# Substitutions in an antibody Fv against a cupin domain-containing protein

The target is a cupin domain-containing protein from Myxococcales: MMTGLSFTIATELAAISDPRQARMLGDYAAHGGAMLGVIRIGVEGTNGFWERHDGGDELLVVVSGRMTMTLRPESGPDLPHDLGPGDALLIPRGVAHTARLHTPEVRLLFVTPREGNAAWTDHPEGKRRH

The starting binder is an antibody Fv: VH: QVQLQESGPGLVKPSQTLSLTCSFSGFSLNTFGMGVGWIRQPSGKGLEWLAYINYIGQYSYNPSLKSRLTISKDTSKNQVSLKITSVTAADTAVYFCARYRLLRIDYWGQGTLVTVSS VL: DIQMTQSTSSLSASVGDRVTITCRASQRIYNNLAWYQQKPGKAVKLLIYYASKLQSGVPSRFSGSGSGTDYTLTISSLQQEDFATYFCQQAYNNIFTFGQGTKLEIK

Predicted structure:
Amino acid sequence: MMTGLSFTIATELAAISDPRQARMLGDYAAHGGAMLGVIRIGVEGTNGFWERHDGGDELLVVVSGRMTMTLRPESGPDLPHDLGPGDALLIPRGVAHTARLHTPEVRLLFVTPREGNAAWTDHPEGKRRH
Amino acid sequence: QVQLQESGPGLVKPSQTLSLTCSFSGFSLNTFGMGVGWIRQPSGKGLEWLAYINYIGQYSYNPSLKSRLTISKDTSKNQVSLKITSVTAADTAVYFCARYRLLRIDYWGQGTLVTVSS
Amino acid sequence: DIQMTQSTSSLSASVGDRVTITCRASQRIYNNLAWYQQKPGKAVKLLIYYASKLQSGVPSRFSGSGSGTDYTLTISSLQQEDFATYFCQQAYNNIFTFGQGTKLEIK
Repeated sequence: MMTGLSFTIATELAAISDPRQARMLGDYAAHGGAMLGVIRIGVEGTNGFWERHDGGDELLVVVSGRMTMTLRPESGPDLPHDLGPGDALLIPRGVAHTARLHTPEVRLLFVTPREGNAAWTDHPEGKRRH
Repeated sequence: QVQLQESGPGLVKPSQTLSLTCSFSGFSLNTFGMGVGWIRQPSGKGLEWLAYINYIGQYSYNPSLKSRLTISKDTSKNQVSLKITSVTAADTAVYFCARYRLLRIDYWGQGTLVTVSS
Repeated sequence: DIQMTQSTSSLSASVGDRVTITCRASQRIYNNLAWYQQKPGKAVKLLIYYASKLQSGVPSRFSGSGSGTDYTLTISSLQQEDFATYFCQQAYNNIFTFGQGTKLEIK
């Protein structure tokens, strides 16, 4: 799943017509422990900071704010995912990604692999504006 | 002012566990993009990266030493610790802690010498 | 594992010389390369990050270049204080591998 999976939680729940029915959205894979947390991220240091999680998938849920998470597969075009409150994104293992904030702050719940993580920057000090 | 200070035992006997503590000031390890890690240098030799831990607790180890290394943080004390098990004379080195900001090592401690000897 | 090779272990030069130090990665590292300066009795100092970006406070005579697997640190006009050991370091994959170092000595 190199393109990522984003969805609005309320929309996916509304698609369930039978109250005893599950709606499967995808598989979550991890090769070790993962961390569960919440974070407040701002524009400083975020723009142009790239991550890749080789130890498993990453789940993000936007609690407040708005951002675009751009996924960069090994081949093919960059794949933007626009996320606002109540939206979630499953980032596949091994897919590079970067956030561009549209509000001064975004508040997230995350499930992120503990090991196997790579990160880099494509500019000094996150100076690109969004 | 960013400052990092290593502390360790100075002398450790073979087969024991080496414990090192990095105490730092002038930044918060909880800030996005921050990390603290450990590098060592045996006398007359090059720099060898050991371990890294970041602002949310993700960590990585030098693959050749991974089974012997444990890194941890105590953000309430502004400290990062490294343990190296089953030490030998090959672990004799100056040990540096260093700050990583967006994956570059922009501040280094002065280092602390650890000698492994009977 | 990504290995970093600095094929020259020591280099002699005079004040005013243009000096180049090279570094090769065993695989592509996408410009995730830094250069450090080490002198006895002093803290290690970051010079260059992301292959070519000059760290704040570092003199403009230092520059970095390269891409793919091949990277170079250049000192355009060597000063007395530049005699030191220089290390390259890759930071791709959250693993931080140093080259062996190149000692720059007074001729």

Binder residues are marked HC (heavy chain) or LC (light chain), and unmarked residues belong to the target. Numbering is sequential along each chain.

The site combines strands bearing Met35, Ile39, Phe49, Phe110 and Trp120 with more polar loops. Initially, HC loops cover most of these hydrophobic residues, while LC loops lie mainly along Asn117 to Pro124. All structures and binding outcomes here are computed, not measured.

## HC glutamine 58 to serine

Following substitution of HC glutamine 58 to serine, the binder is predicted to bind more weakly. In CDR-H2, the glutamine rests against Met35 and Asn117 and hydrogen-bonds to the Pro113 backbone. The variant cannot be placed reliably, but serine is probably too short to make that bond.

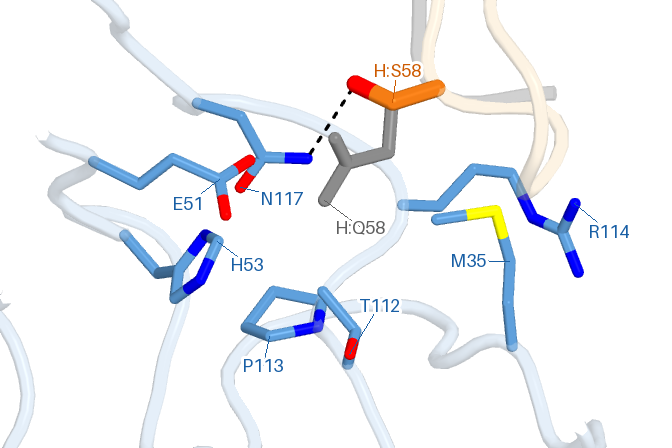
HC glutamine 58 (gray) to serine (orange), with target Met35, Pro113 and Asn117 in blue. Here and below, any dashes link polar atoms that lie close in one sampled model; the text follows the consensus of the predictions, so the two can differ.

## HC arginine 104 to tyrosine

If we change HC arginine 104 to tyrosine, we see tighter predicted binding. This CDR-H3 arginine has no lasting target contact, and tyrosine only grazes Thr121, so contacts explain little of the gain. The variant becomes the current lead.

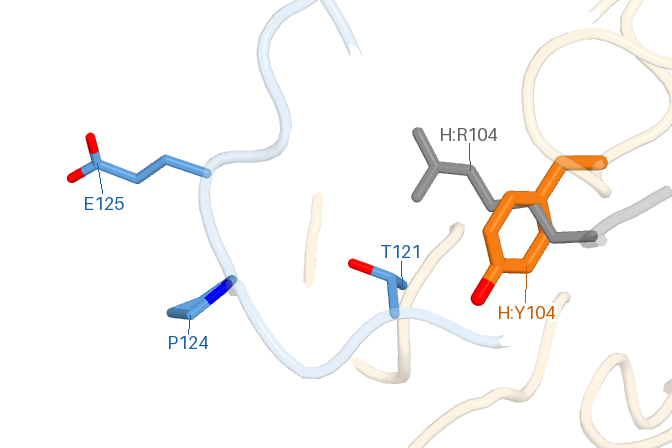
HC arginine 104 to tyrosine, with Thr121, Pro124 and Glu125.

## HC glutamine 58 to serine, alongside HC Tyr104

Introduced into the current lead, HC glutamine 58 to serine greatly impairs predicted binding. The glutamine has the same partners as before, and serine again yields no dependable pose. Its reach appears to matter in both backgrounds.

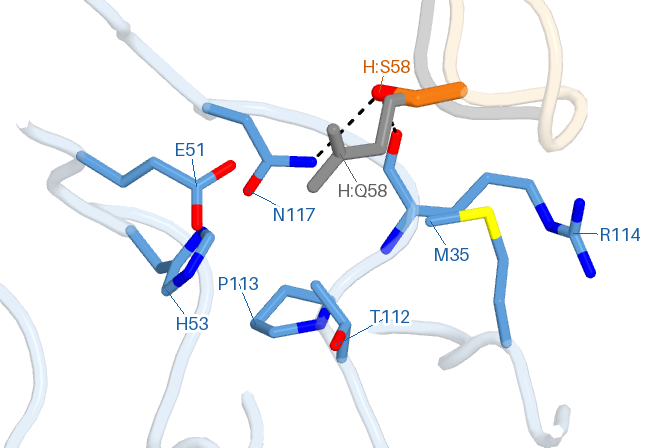
HC glutamine 58 to serine, with Met35, Pro113 and Asn117.

## HC isoleucine 56 to leucine and LC tyrosine 50 to threonine

With HC isoleucine 56 to leucine and LC tyrosine 50 to threonine, computed affinity is far lower than the current lead's. The isoleucine sits against Met35 and Phe110. The CDR-L2 tyrosine lies along Thr121 to Pro124 and hydrogen-bonds to the Asp122 backbone. Altered branching or loss of the ring could spoil the fit, but the variant's placement is uncertain and neither substitution is isolated.

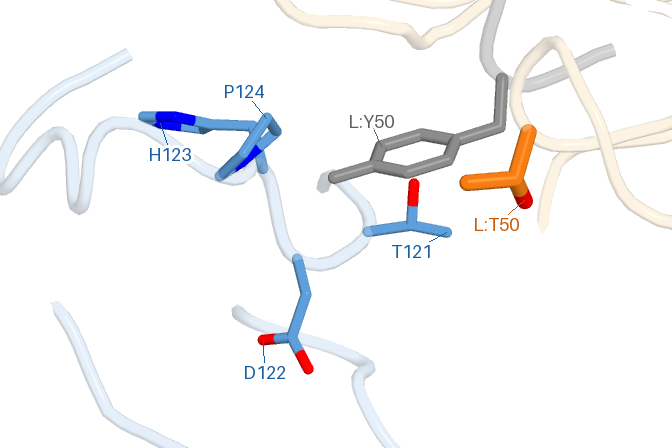
LC tyrosine 50 to threonine, with Thr121 through Pro124.

## HC tyrosine 55 to glutamate

After HC tyrosine 55 to glutamate, the binder is expected to bind much more weakly. The CDR-H2 ring covers Ile39. No trustworthy pose emerges for glutamate, whose charge would presumably be costly to bury against that hydrocarbon side chain.

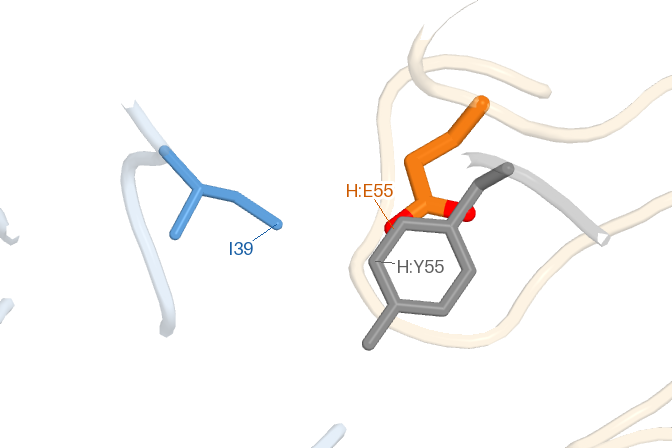
HC tyrosine 55 to glutamate, with Ile39.

## HC glycine 57 to isoleucine

If we introduce HC glycine 57 to isoleucine, modelled binding becomes far looser. The CDR-H2 glycine only brushes Met35 and Arg114, and the variant's position is unresolved. A bulky side chain may crowd the loop or disfavor a backbone shape that glycine permits.

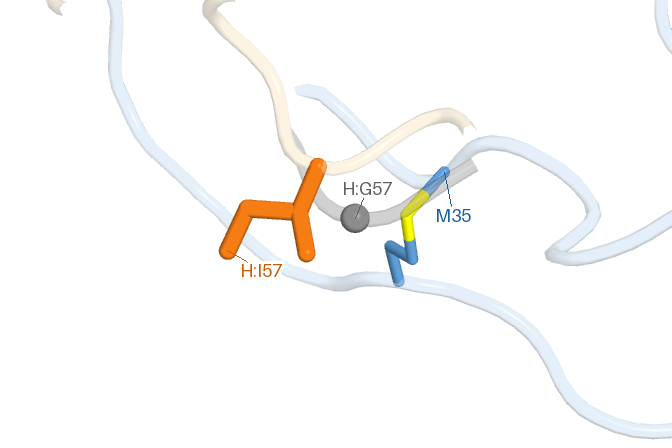
HC glycine 57 to isoleucine, with Met35.

## LC asparagine 32 to glycine

In this binder, LC asparagine 32 to glycine severely impairs predicted binding. The CDR-L1 asparagine leans on Trp120 and hydrogen-bonds to the Thr121 backbone. Removing the side chain probably forfeits this support, though there is no reliable structure to confirm it.

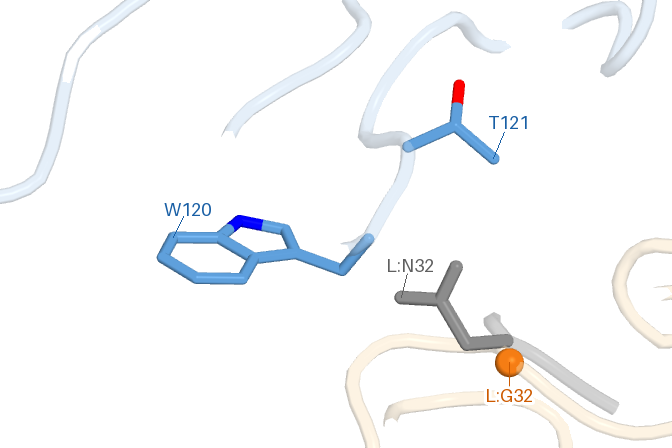
LC asparagine 32 to glycine, with Trp120 and Thr121.

## HC isoleucine 56 to aspartate

The HC isoleucine 56 to aspartate variant has much lower predicted affinity than the current lead. Isoleucine offers a nonpolar surface to Met35 and Phe110. The new pose is uncertain, but aspartate would bring a charge to this hydrophobic patch, a likely mismatch.

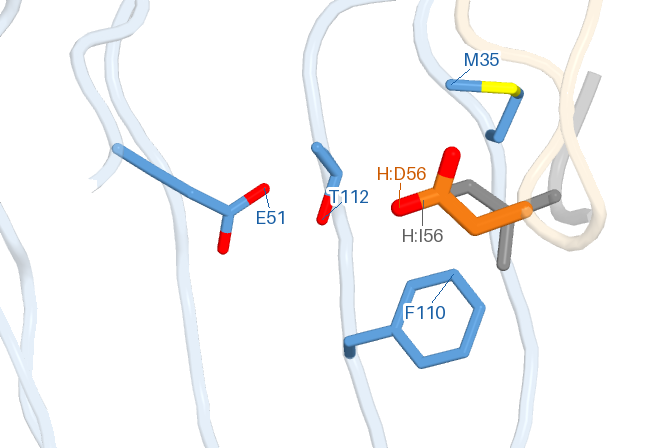
HC isoleucine 56 to aspartate, laid onto the earlier design's pose, with Met35, Glu51 and Phe110.

## HC glycine 33 to arginine and HC arginine 101 to aspartate

Following HC glycine 33 to arginine and HC arginine 101 to aspartate, the binder is predicted to bind much more strongly. Where glycine has no stable contact, the new CDR-H1 arginine lies against Gly45 and Phe49, hydrogen-bonds to the Gly45 backbone and forms a salt bridge with Glu51.

In CDR-H3, the old arginine touches Arg128 and His130, bringing like charges together. Aspartate instead pairs with Arg129 and makes a backbone hydrogen bond to Arg128. HC Asp106 gains a salt bridge to Arg128, while HC Phe32 leaves Phe49 and gains a backbone hydrogen bond to Arg129. Better charge matching plausibly explains the joint gain, and both substitutions enter the current lead.

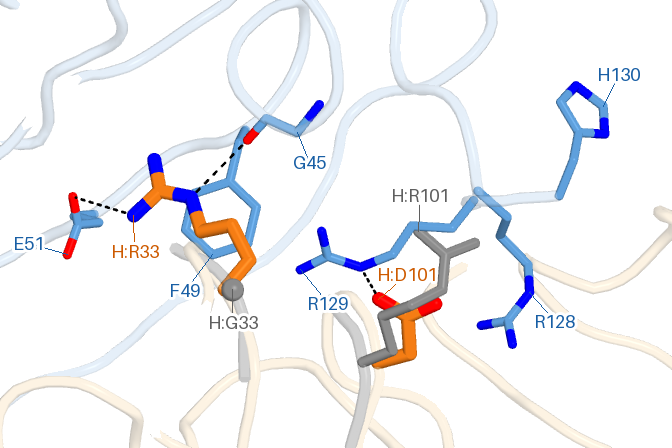
HC glycine 33 to arginine and HC arginine 101 to aspartate, with Phe49, Glu51, Arg128 and Arg129.

## HC arginine 33 to glycine and HC aspartate 101 to isoleucine

If we combine HC arginine 33 to glycine with HC aspartate 101 to isoleucine, we see far looser predicted binding. The complex cannot be modelled with confidence, but neither replacement has the charge to keep the salt bridges to Glu51 and Arg129.

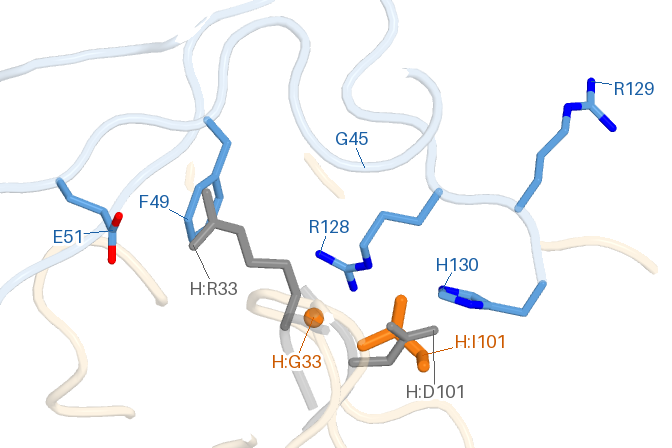
HC arginine 33 to glycine and HC aspartate 101 to isoleucine, with Glu51, Arg128 and Arg129.

## HC arginine 33 to glycine

Introduced alone, HC arginine 33 to glycine impairs predicted binding. Glycine gives up Gly45, Phe49 and Glu51 and merely skims Arg129. HC Asp101 switches its salt bridge to Arg128, and HC Gln58 loses its bond to Pro113. This step isolates a contribution from the arginine, and the steeper loss in the preceding step suggests that the aspartate matters too.

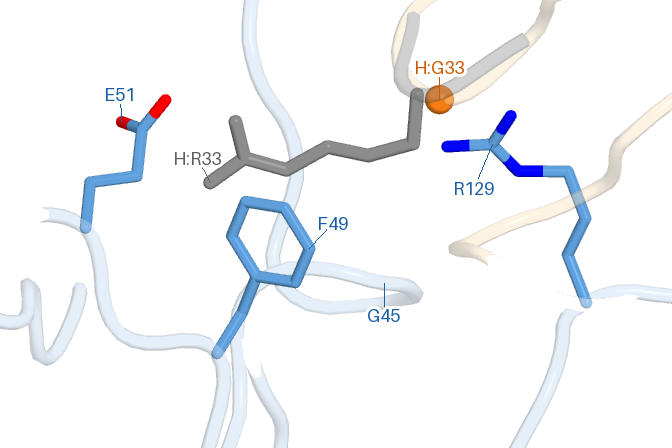
HC arginine 33 to glycine, with Gly45, Phe49, Glu51 and Arg129.

## HC glycine 57 to leucine and LC tyrosine 50 to phenylalanine

With HC glycine 57 to leucine and LC tyrosine 50 to phenylalanine, modelled affinity falls far below the current lead's. Leucine hardly meets Met35, while phenylalanine keeps the ring's packing but loses the hydrogen bond to the His123 backbone. Despite new contacts with Lys127 elsewhere, HC Ile56 leaves Met35 and HC Gln58 loses its Pro113 bond. This suggests a disturbed CDR-H2, although either substitution could be responsible.

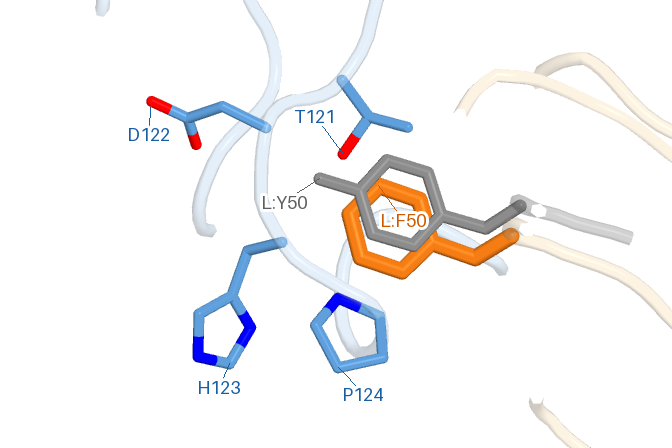
LC tyrosine 50 to phenylalanine, with Thr121 through Pro124.

## HC arginine 33 to serine

After HC arginine 33 to serine, the binder is expected to bind far more weakly. Short and neutral, serine probably cannot cover Phe49 or reach Glu51 as arginine does. Without a credible pose, contacts do not explain why it fares worse than glycine.

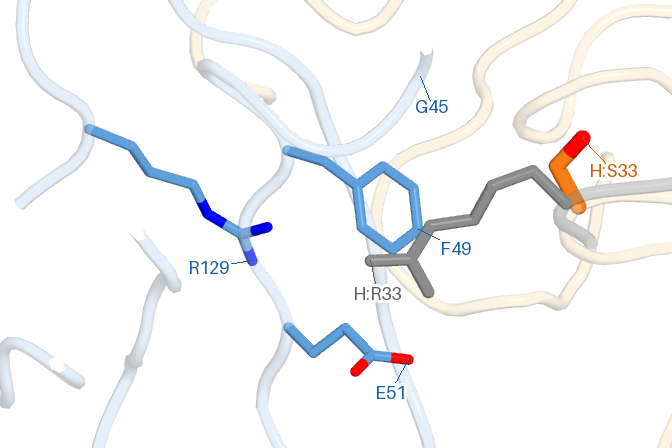
HC arginine 33 to serine, with Gly45, Phe49 and Glu51.

## HC tyrosine 59 to isoleucine and HC tyrosine 104 to arginine

If we introduce HC tyrosine 59 to isoleucine and HC tyrosine 104 to arginine, computed binding is much looser. In CDR-H2, isoleucine keeps the main-chain hydrogen bond with Arg114 but loses the ring's packing against Arg114 and Glu115. The arginine lacks tyrosine's faint contacts with Thr121 and Arg128, and the salt bridge from HC Asp101 to Arg129 disappears. Since this step also undoes an earlier gain, isoleucine cannot take sole blame.

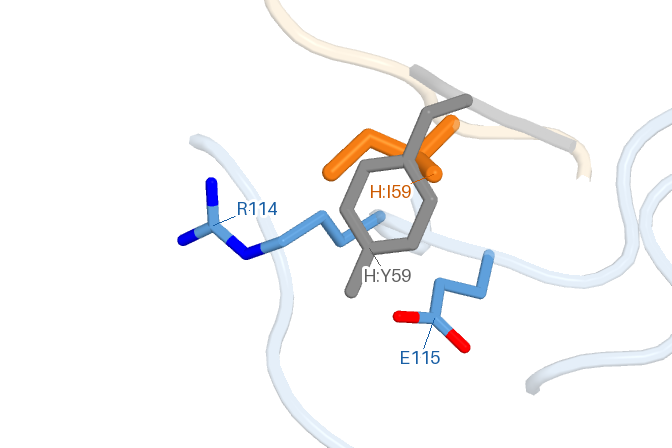
HC tyrosine 59 to isoleucine, with Arg114 and Glu115.

## HC leucine 102 to histidine and HC tyrosine 104 to asparagine

Introduced together, HC leucine 102 to histidine and HC tyrosine 104 to asparagine sharply impair predicted binding. Histidine retains leucine's contacts with Gly45 and Phe49 but not Arg128, and asparagine meets Lys127 instead of Thr121 and Arg128. HC Phe32 and HC Arg33 both stop packing against Gly45. The more polar CDR-H3 may unsettle neighboring CDR-H1, though each substitution's share is unknown.

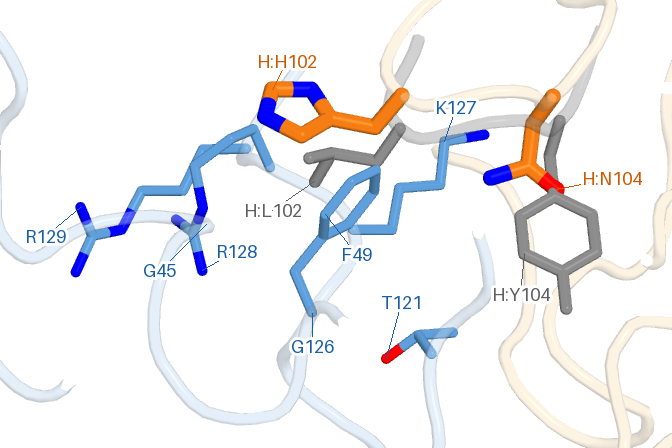
HC leucine 102 to histidine and HC tyrosine 104 to asparagine, with Gly45, Phe49, Lys127 and Arg128.

## LC glutamine 55 to tyrosine

The LC glutamine 55 to tyrosine variant has lower predicted affinity than the current lead. The CDR-L2 glutamine hydrogen-bonds to Arg128, whereas tyrosine only brushes His130. A glancing contact seems a poor exchange for a polar partner to the arginine.

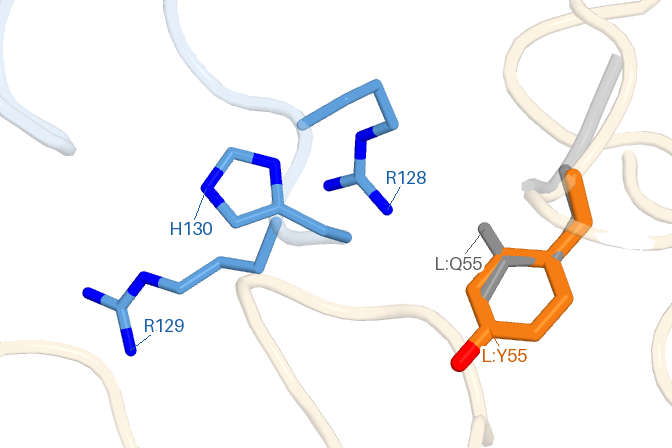
LC glutamine 55 to tyrosine, with Arg128, Arg129 and His130.

## LC tyrosine 50 to histidine and LC glutamine 55 to glutamate

Following LC tyrosine 50 to histidine and LC glutamine 55 to glutamate, the binder is predicted to bind about as strongly as before. Histidine keeps the Thr121 contact and the His123 backbone bond, trading packing against Asp122 and His123 for Gly126. Glutamate turns the hydrogen bond with Arg128 into a salt bridge. Both may be tolerated, or their effects may cancel, and neither is carried forward.

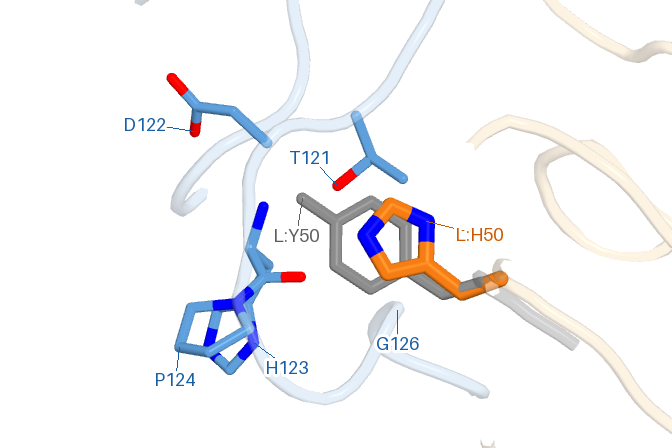
LC tyrosine 50 to histidine, with Thr121, His123 and Gly126.

## The resulting design

The best design carries HC glycine 33 to arginine, HC arginine 101 to aspartate and HC arginine 104 to tyrosine. Its interface is confidently modelled, and its predicted binding is far stronger than at the start.

Its sequence is: VH: QVQLQESGPGLVKPSQTLSLTCSFSGFSLNTFRMGVGWIRQPSGKGLEWLAYINYIGQYSYNPSLKSRLTISKDTSKNQVSLKITSVTAADTAVYFCARYDLLYIDYWGQGTLVTVSS VL: DIQMTQSTSSLSASVGDRVTITCRASQRIYNNLAWYQQKPGKAVKLLIYYASKLQSGVPSRFSGSGSGTDYTLTISSLQQEDFATYFCQQAYNNIFTFGQGTKLEIK

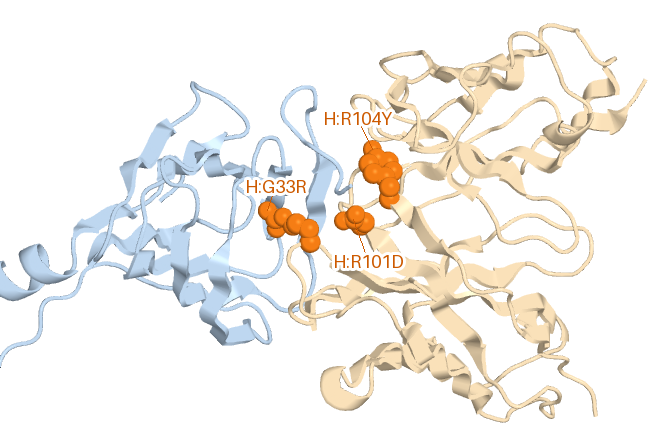
The final complex, with the target pale blue, the binder pale orange and side chains that differ from the start as orange spheres.

## What this target wants from a binder

The predictions favor matched charges: arginine at HC 33 for Glu51, and aspartates at HC 101 and HC 106 for the basic tail at Arg128 and Arg129. They favor nonpolar or aromatic side chains over the strands, with HC Tyr55 on Ile39, HC Ile56 on Met35 and Phe110, and probably HC Leu102 and the untested HC Leu103 on Phe49. Tyrosine is preferred to arginine at HC 104, despite scant contact.

Hydrogen bonds complete the modelled interface. HC Gln58, LC Asn32 and a polar ring at LC 50 engage the target's backbone, while glutamine, or possibly glutamate, at LC 55 meets Arg128. The predictions disfavor acidic residues at HC 55 or HC 56, bulk at HC 57, tyrosine at LC 55, and shortened side chains at HC 33, HC 58 or LC 32.